# Side-chain substitutions in a nanobody designed against glutaredoxin

The target was glutaredoxin, with this sequence: METIDKIKQQIAENTILLYMKGSPKLPSCGFSSQASQALMACGEKFAYVDILQNPDIRAELPKYAQWPTFPQLWVEGELIGGCDIILEMFQKGELQPLIKEAAARNEGDAE

The starting nanobody, numbered sequentially along its chain, was: QVQLVQSGGGLVQAGGSLRLSCAASVRISSLKIIGWYRQAPGKQRELVADIASTGFTYYADSGKGRFTISRDNAKNTVYLQMNRLKPEDTAVYYCHANLDYNPENEAWGQGTQVTVSS

Co-folded model of the target and the binder:
Amino acid sequence: METIDKIKQQIAENTILLYMKGSPKLPSCGFSSQASQALMACGEKFAYVDILQNPDIRAELPKYAQWPTFPQLWVEGELIGGCDIILEMFQKGELQPLIKEAAARNEGDAE
Amino acid sequence: QVQLVQSGGGLVQAGGSLRLSCAASVRISSLKIIGWYRQAPGKQRELVADIASTGFTYYADSGKGRFTISRDNAKNTVYLQMNRLKPEDTAVYYCHANLDYNPENEAWGQGTQVTVSS
Repeated sequence: METIDKIKQQIAENTILLYMKGSPKLPSCGFSSQASQALMACGEKFAYVDILQNPDIRAELPKYAQWPTFPQLWVEGELIGGCDIILEMFQKGELQPLIKEAAARNEGDAE
Repeated sequence: QVQLVQSGGGLVQAGGSLRLSCAASVRISSLKIIGWYRQAPGKQRELVADIASTGFTYYADSGKGRFTISRDNAKNTVYLQMNRLKPEDTAVYYCHANLDYNPENEAWGQGTQVTVSS
């Protein structure tokens, strides 16, 4: 499977997806630690991809997304942003409603 | 160029406490993220704790409940208070900062040895 096809599949299959360095339990850098903490504080389950364990995705996702850095938050197939945007939305009280509405739509679909 | 100067390491008996300090050459409120990594012999460097300019903190599970990160803006210093130390906490500890949201704009401290004897 081509790397682009893997990326498209991950984004399509995961309602809330965080590409990051490390994992939410063991983030490898400060940007990934802060982004995953803010996302966890929203109270909904999310998927992640550790790009340090996936060097093909690390190389290709910035081109596909037209976003040069990690982390990247994708919700319902759309790039929301990186660490600066995630933290800004969290502080403004905008991130949690976005995450909860996406999770609610996904649960409705599963029924 | 941002400089980070560390102090406060050393040898301690299991169950003991240490306070690591990291003094910055700039206002720490201007740094986006500042925190602590550690590297034990033969292991990869791992993030221990950090604090964002917003005040939001992260703690790795290995130190959660035992370690506290804090900052003193007036002294341009970040602290890691480490309590109930275990032999597995033995490592070189590094202060690290992200200057802005460009990941290449970073600074590292010189490292300080923490050794926890059983």

All structures and outcomes here were computed from models of the binder with its target, and none was measured.

## 1. Asn98Ile

Introducing Asn98Ile into the binder sharply lowered its predicted affinity for the target. In the parent, the best design so far and at this point the starting one, Asn98 of CDR3 rested against target Phe31. The variant could not be placed reliably on the target. A hydrophobic residue might seem a natural partner for phenylalanine, but the branched isoleucine may have fitted poorly, or the amide may have helped shape the loop. The starting design was retained.

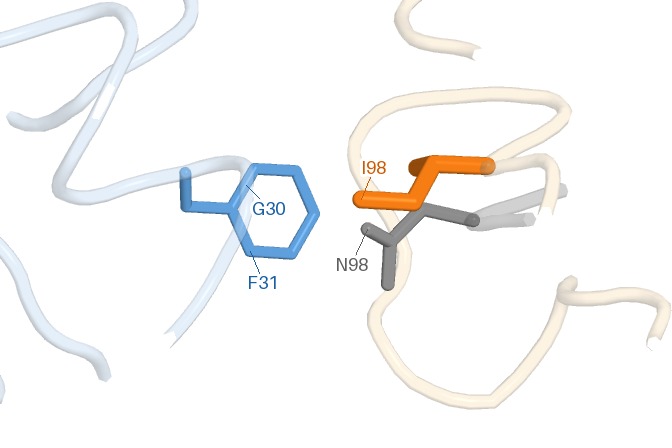
Asn98Ile beside target Gly30 and Phe31, with the old side chain in gray, the new one in orange and target residues in blue. Each close-up shows one of several predicted models, with close polar atoms joined by dashes; the text counts only contacts that most of the models share.

## 2. Phe56Lys

It would seem that Phe56Lys left predicted affinity lower. Phe56, in CDR2, had touched target Ala38 and made a backbone hydrogen bond to target Gln34. Lysine preserved that bond and lay against target Phe90 instead of Ala38. A flexible, charged chain probably covered this largely nonpolar helical surface less well than a ring. Phenylalanine stayed.

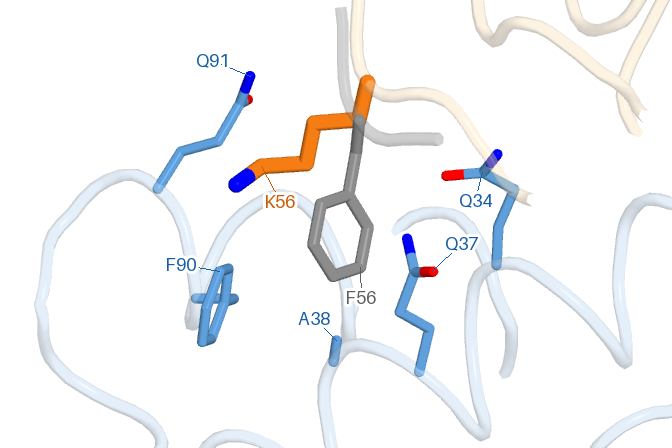
Phe56Lys with target Gln34, Gln37, Ala38, Phe90 and Gln91.

## 3. Tyr101His

According to the structural model, Tyr101His left binding essentially unaffected. Tyr101, in CDR3, had lain across target Phe31, Cys83 and Asp84. The smaller histidine only grazed Phe31 and Asp84, and binder Pro103 lost its contact with target Thr69. That these losses cost so little suggested that the full reach of tyrosine was dispensable. With nothing gained, the parent was kept.

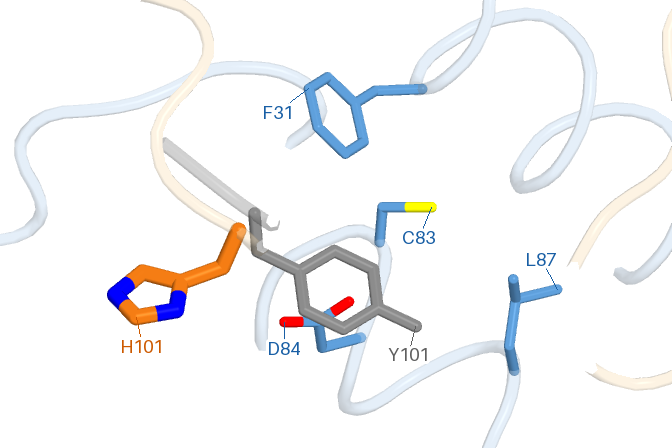
Tyr101His with target Phe31, Cys83, Asp84 and Leu87.

## 4. Ala52Ser + Thr57Tyr + Tyr101Ile + Pro103Ile

Introducing Ala52Ser + Thr57Tyr + Tyr101Ile + Pro103Ile kept the binder's predicted affinity about the same. In CDR2, Ser52 added a hydrogen bond to target Gln34, which alanine had simply touched, while Tyr57 remained as peripheral as threonine had been. In CDR3, Ile101 kept the partners of tyrosine, but Ile103 gave up proline's contact with target Thr69 and only brushed Phe31.

Elsewhere, binder Phe56 gained contact with target Ala41 and Leu87, and binder Asn102 formed a hydrogen bond to target Asp84. Gains and losses may have cancelled, and the set was not carried forward.

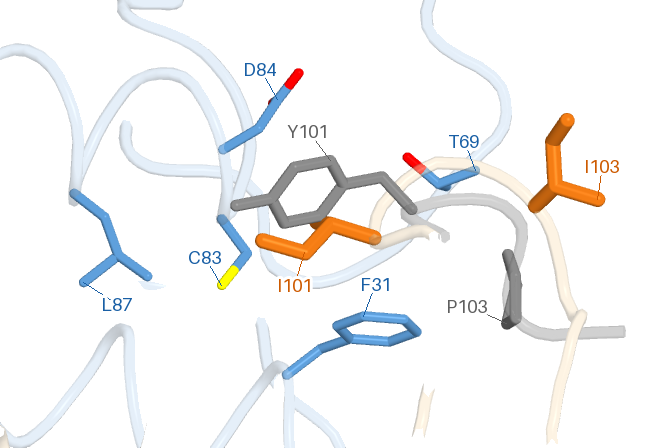
Tyr101Ile and Pro103Ile with target Phe31, Thr69, Cys83, Asp84 and Leu87.

## 5. Ala52Ser + Thr54Gln + Phe56Tyr + Asn102Asp

It would seem that Ala52Ser + Thr54Gln + Phe56Tyr + Asn102Asp left predicted affinity much higher. In CDR2, Gln54 kept threonine's contact with target Gln91 and also reached Leu87. Tyr56 retained the backbone hydrogen bond to target Gln34 and rested on Phe90 and Gln91 instead of Ala38. Ser52 touched Gln34 as alanine had, this time without a hydrogen bond. In CDR3, Asp102, like asparagine, scarcely met target Phe31, and binder Pro103 lost its contact with that ring.

Fuller coverage of the target helix bearing Leu87, Phe90 and Gln91 was a plausible explanation, although no single substitution could be credited. All four passed into the new parent.

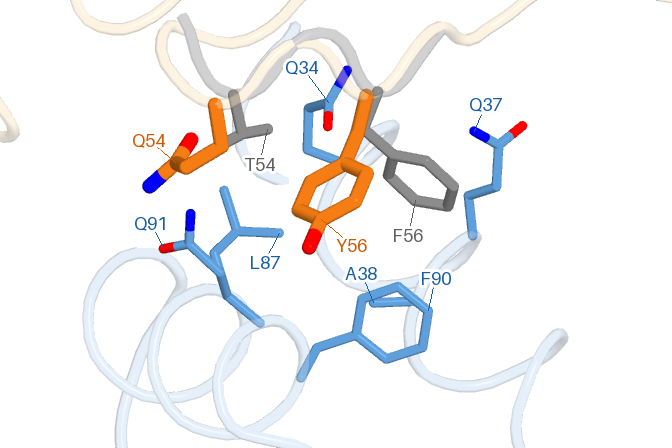
Phe56Tyr and Thr54Gln with target Gln34, Gln37, Ala38, Leu87, Phe90 and Gln91.

## 6. Asp102Lys

According to the structural model, Asp102Lys greatly decreased binding, and no dependable binding arrangement emerged. Asp102 had made only glancing contact with target Phe31, so direct contacts did not explain the result. Reversing the charge may have disturbed the conformation of CDR3 or its longer-range electrostatics. Aspartate was retained.

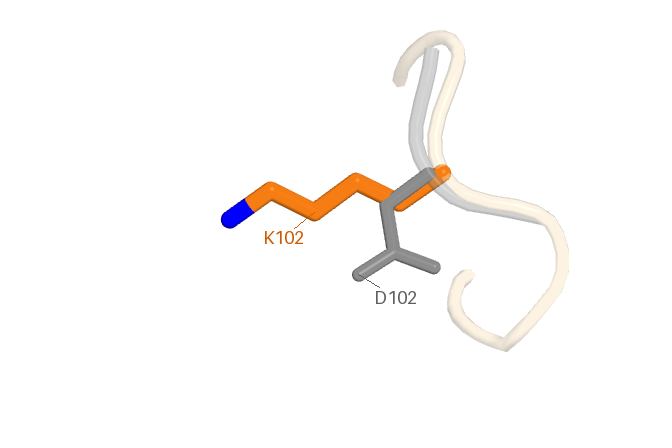
Asp102Lys, with no target residue close enough to be drawn.

## 7. Ile33Leu + Gln54Gly + Asn98Ala + Tyr101Ser

Introducing Ile33Leu + Gln54Gly + Asn98Ala + Tyr101Ser steeply reduced the binder's predicted affinity. In the parent, Ile33 of CDR1 sat against target Gly30, Phe31 and Gln34, Asn98 and Tyr101 also met Phe31, and Gln54 reached Leu87 and Gln91. The variant had no well-defined position on the target. Reshaping one side chain and shortening three probably removed too much complementary surface, though their separate effects were unknown. The set was discarded.

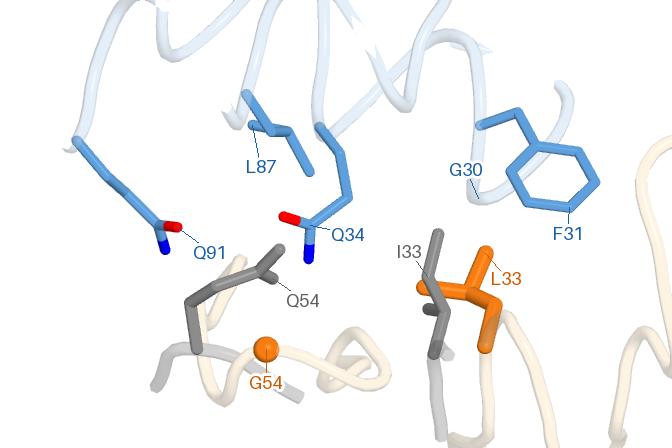
Ile33Leu and Gln54Gly with target Gly30, Phe31, Gln34, Leu87 and Gln91.

## 8. Tyr101Gly

It would seem that Tyr101Gly left predicted affinity far lower. Glycine lost tyrosine's contacts with target Cys83 and Asp84 and hardly reached Phe31. Binder Lys32 gained a contact with Phe31 and a salt bridge to Asp84, but these did not compensate. Since histidine had been tolerated with only light contact, the damage may have come from the flexibility glycine gave CDR3 as well as from the missing side chain. Tyrosine remained.

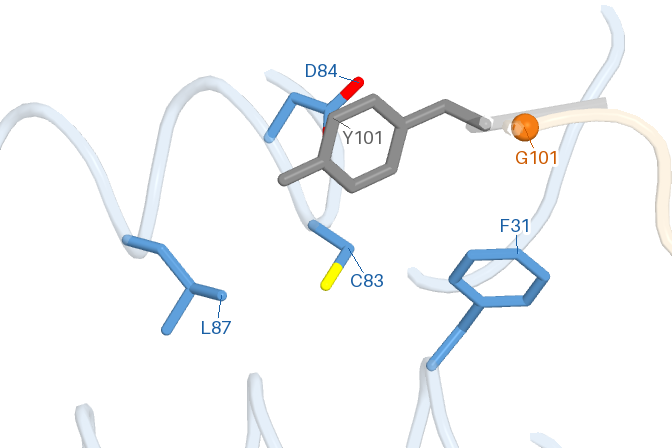
Tyr101Gly with target Phe31, Cys83, Asp84 and Leu87.

## 9. Asp50Thr

According to the structural model, Asp50Thr markedly decreased binding. The carboxylate of Asp50, in CDR2, had been hydrogen-bonded to target Ser33 and Gln34, neighbors on a helix. With threonine, the complex could not be modelled with confidence. Although threonine can form hydrogen bonds, its hydroxyl has less reach and no charge, and probably could not engage those partners in the same way. Asp50 was kept.

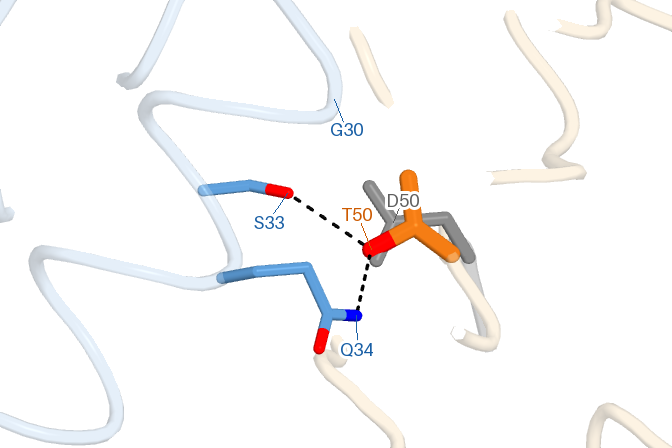
Asp50Thr with target Gly30, Ser33 and Gln34.

## 10. Ile33Gln + Asp50His + Gln54Ile + Asp100Phe

Introducing Ile33Gln + Asp50His + Gln54Ile + Asp100Phe lowered the binder's predicted affinity severely and left its placement uncertain. The set put a polar group where Ile33 had met target Gly30, Phe31 and Gln34, and removed the carboxylate bonded to Ser33 and Gln34. It also replaced the glutamine facing target Leu87 and Gln91 and added a ring in CDR3, where Asp100 had only skimmed Phe31. Given the preceding step, losing Asp50 might have been enough, but the causes could not be separated. The parent was unchanged.

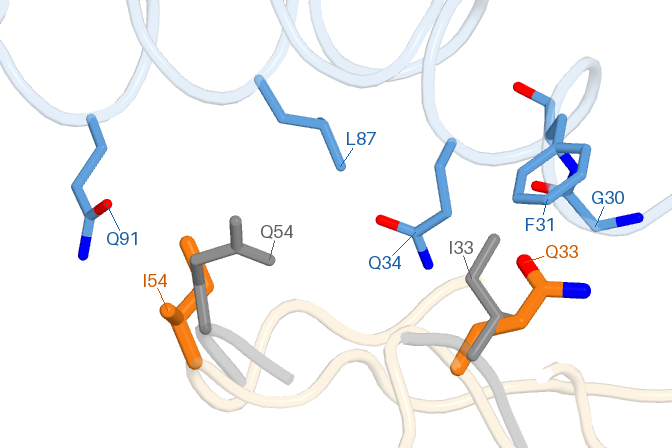
Gln54Ile and Ile33Gln, with the variant laid onto the parent's pose, beside target Gly30, Phe31, Gln34, Leu87 and Gln91.

## 11. Tyr58Leu

It would seem that Tyr58Leu left predicted affinity much lower. In the parent, Tyr58 of CDR2 spanned target Pro27, in a loop, and Ser33 and Gln37, in the following helix. The leucine variant yielded no convincing complex. Aromatic faces often stack well against proline, and the shorter, nonplanar leucine probably could not bridge the loop and helix. The substitution was dropped.

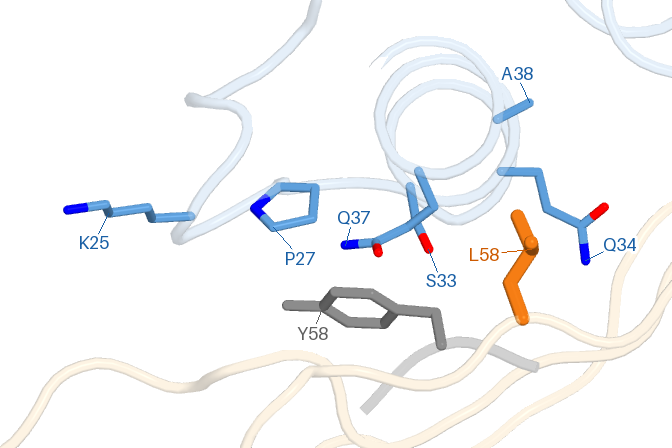
Tyr58Leu with target Lys25, Pro27, Ser33, Gln34, Gln37 and Ala38.

## 12. Gln54Glu

According to the structural model, Gln54Glu strongly decreased binding. Glutamate kept the contact with target Gln91 but lost the one with Leu87. Because the two side chains are almost the same shape, charge was the likely cause: a carboxylate is costly to strip of water beside a leucine, and this target helix already carries acidic residues, including Asp84. The neutral amide was retained.

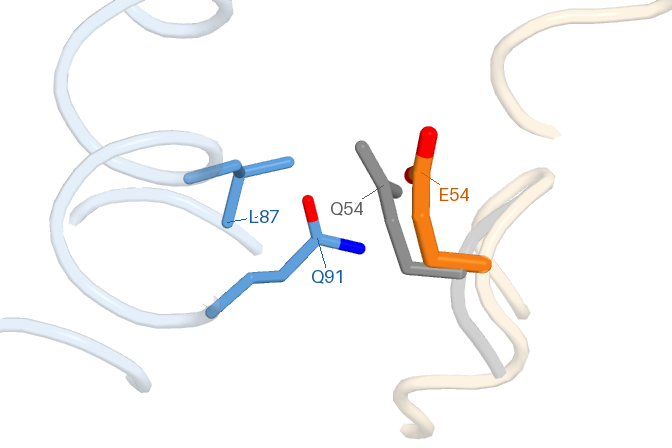
Gln54Glu with target Leu87 and Gln91.

## 13. Pro103Asp

Introducing Pro103Asp into the binder raised its predicted affinity. Pro103, in CDR3, had rested against target Thr69. Aspartate exchanged that contact for a salt bridge with Lys21, on a target loop. Unlike the glutamate of the previous step, this carboxylate had a positively charged partner, which probably accounted for the gain. The variant became the parent.

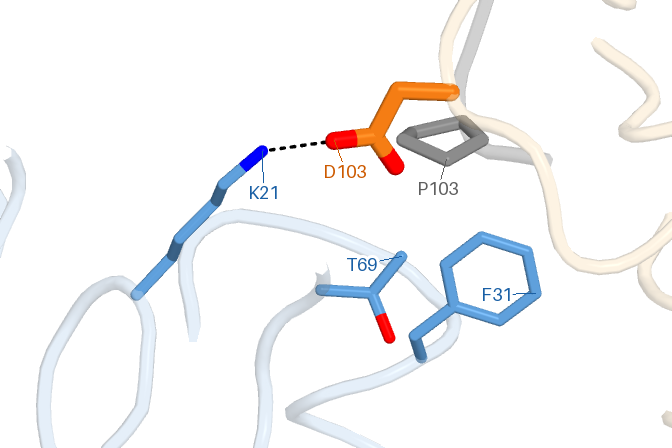
Pro103Asp with target Lys21, Phe31 and Thr69.

## 14. Tyr58Trp

It would seem that Tyr58Trp left predicted affinity higher. Tryptophan met the same target residues as tyrosine, Pro27, Ser33 and Gln37, so the benefit was not traceable to a new partner. The broader indole probably covered the same patch more fully. Taken with the leucine result, this pointed to a preference for a large, flat side chain. Trp58 was carried forward.

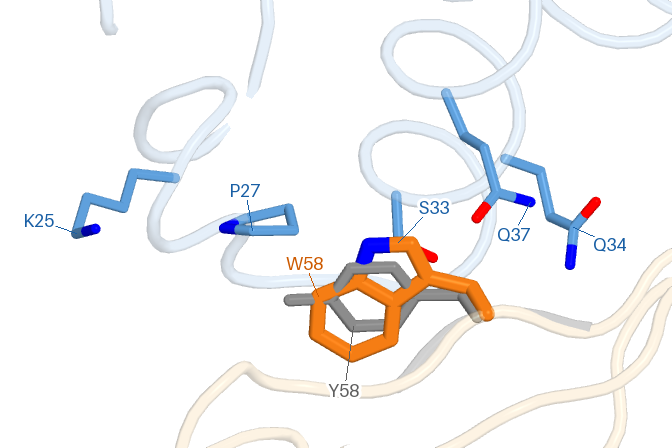
Tyr58Trp with target Lys25, Pro27, Ser33, Gln34 and Gln37.

## 15. Tyr101Val

According to the structural model, Tyr101Val left binding about as it was. Valine still touched target Asp84 but gave up Phe31 and Cys83. Together with the histidine and glycine variants, this suggested that the position needed a side chain, perhaps to steady the loop, but not necessarily an aromatic one. The parent kept its tyrosine.

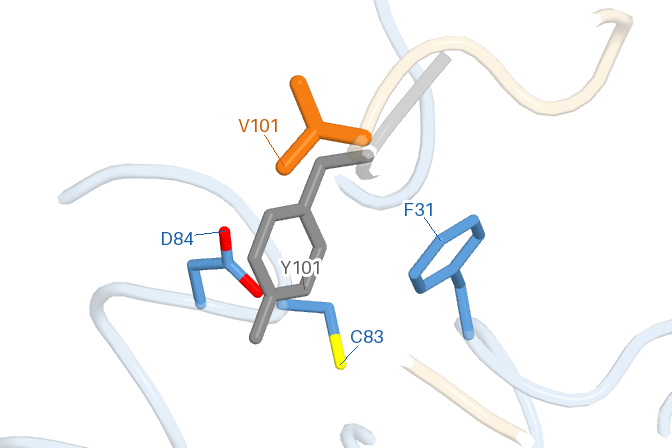
Tyr101Val with target Phe31, Cys83 and Asp84.

## 16. Ile33His + Trp58Asn + Tyr101Phe + Asp102His

Introducing Ile33His + Trp58Asn + Tyr101Phe + Asp102His greatly lowered the binder's predicted affinity, and no reliable complex was obtained. Histidine replaced the isoleucine that had fitted against target Gly30, Phe31 and Gln34, and a small amide replaced the indole covering Pro27, Ser33 and Gln37. Earlier steps made the loss of the ring at binder position 58 a stronger suspect than the conservative Tyr101Phe. Asp102 had no persistent target contact, yet had also proved sensitive to replacement. No cause was isolated, and the set was not adopted.

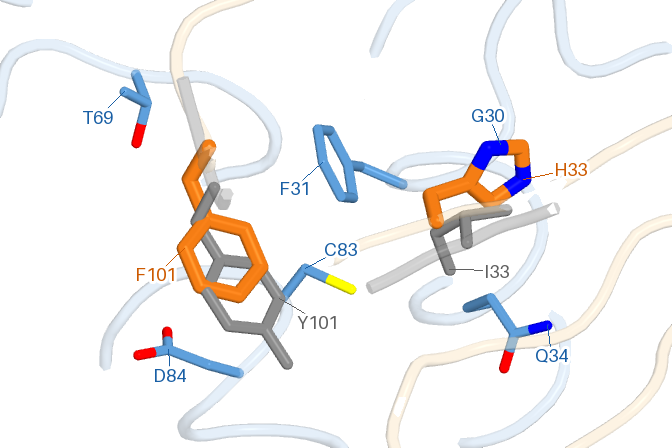
Tyr101Phe and Ile33His with target Gly30, Phe31, Gln34, Thr69, Cys83 and Asp84.

## 17. Asp50Leu

It would seem that Asp50Leu left predicted affinity far lower, with no clear placement of the binder. Leucine roughly resembles aspartate in outline, but its side chain cannot hydrogen-bond to target Ser33 or Gln34. As with threonine, the likeliest explanation was the loss of a carboxylate positioned to satisfy those polar groups. The parent stood.

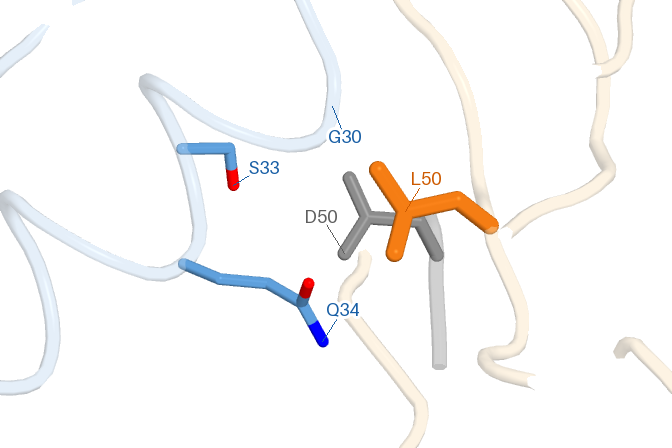
Asp50Leu with target Gly30, Ser33 and Gln34.

## The resulting design and the target's preferences

The best design came from step 14 and carried Ala52Ser + Thr54Gln + Phe56Tyr + Tyr58Trp + Asn102Asp + Pro103Asp. It was predicted to bind much more strongly than the starting nanobody, and its interface was modelled with confidence.

Its sequence was: QVQLVQSGGGLVQAGGSLRLSCAASVRISSLKIIGWYRQAPGKQRELVADISSQGYTWYADSGKGRFTISRDNAKNTVYLQMNRLKPEDTAVYYCHANLDYDDENEAWGQGTQVTVSS

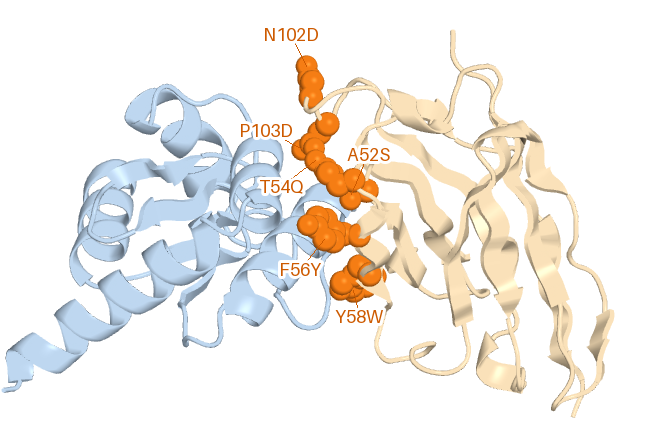
The whole final complex, with the target in pale blue, the binder in pale orange and side chains that differ from the start as orange spheres.

The predictions favored a binder anchored through CDR2, with aspartate at position 50 bonding to target Ser33 and Gln34, and a broad aromatic at 58, best of all tryptophan, over Pro27, Ser33 and Gln37. Toward target Leu87, Phe90 and Gln91, they favored a neutral residue at 54 and a ring at 56, although the glutamine and tyrosine were introduced only as part of a set.

Around target Phe31, the favored design kept Ile33, never varied alone, and Asn98, while position 101 accepted tyrosine, histidine or valine. Acidic residues suited the target's loop lysines: Asp103 paired with Lys21, and framework Asp61, which was not varied, paired with Lys25.

The predictions argued against threonine or leucine at binder position 50, glutamate at 54, lysine at 56 or 102, leucine at 58, isoleucine at 98 and glycine at 101. Overall, they favored preserving the polar anchor, covering the neighboring surfaces with rings, and adding charge where an opposite charge lay within reach.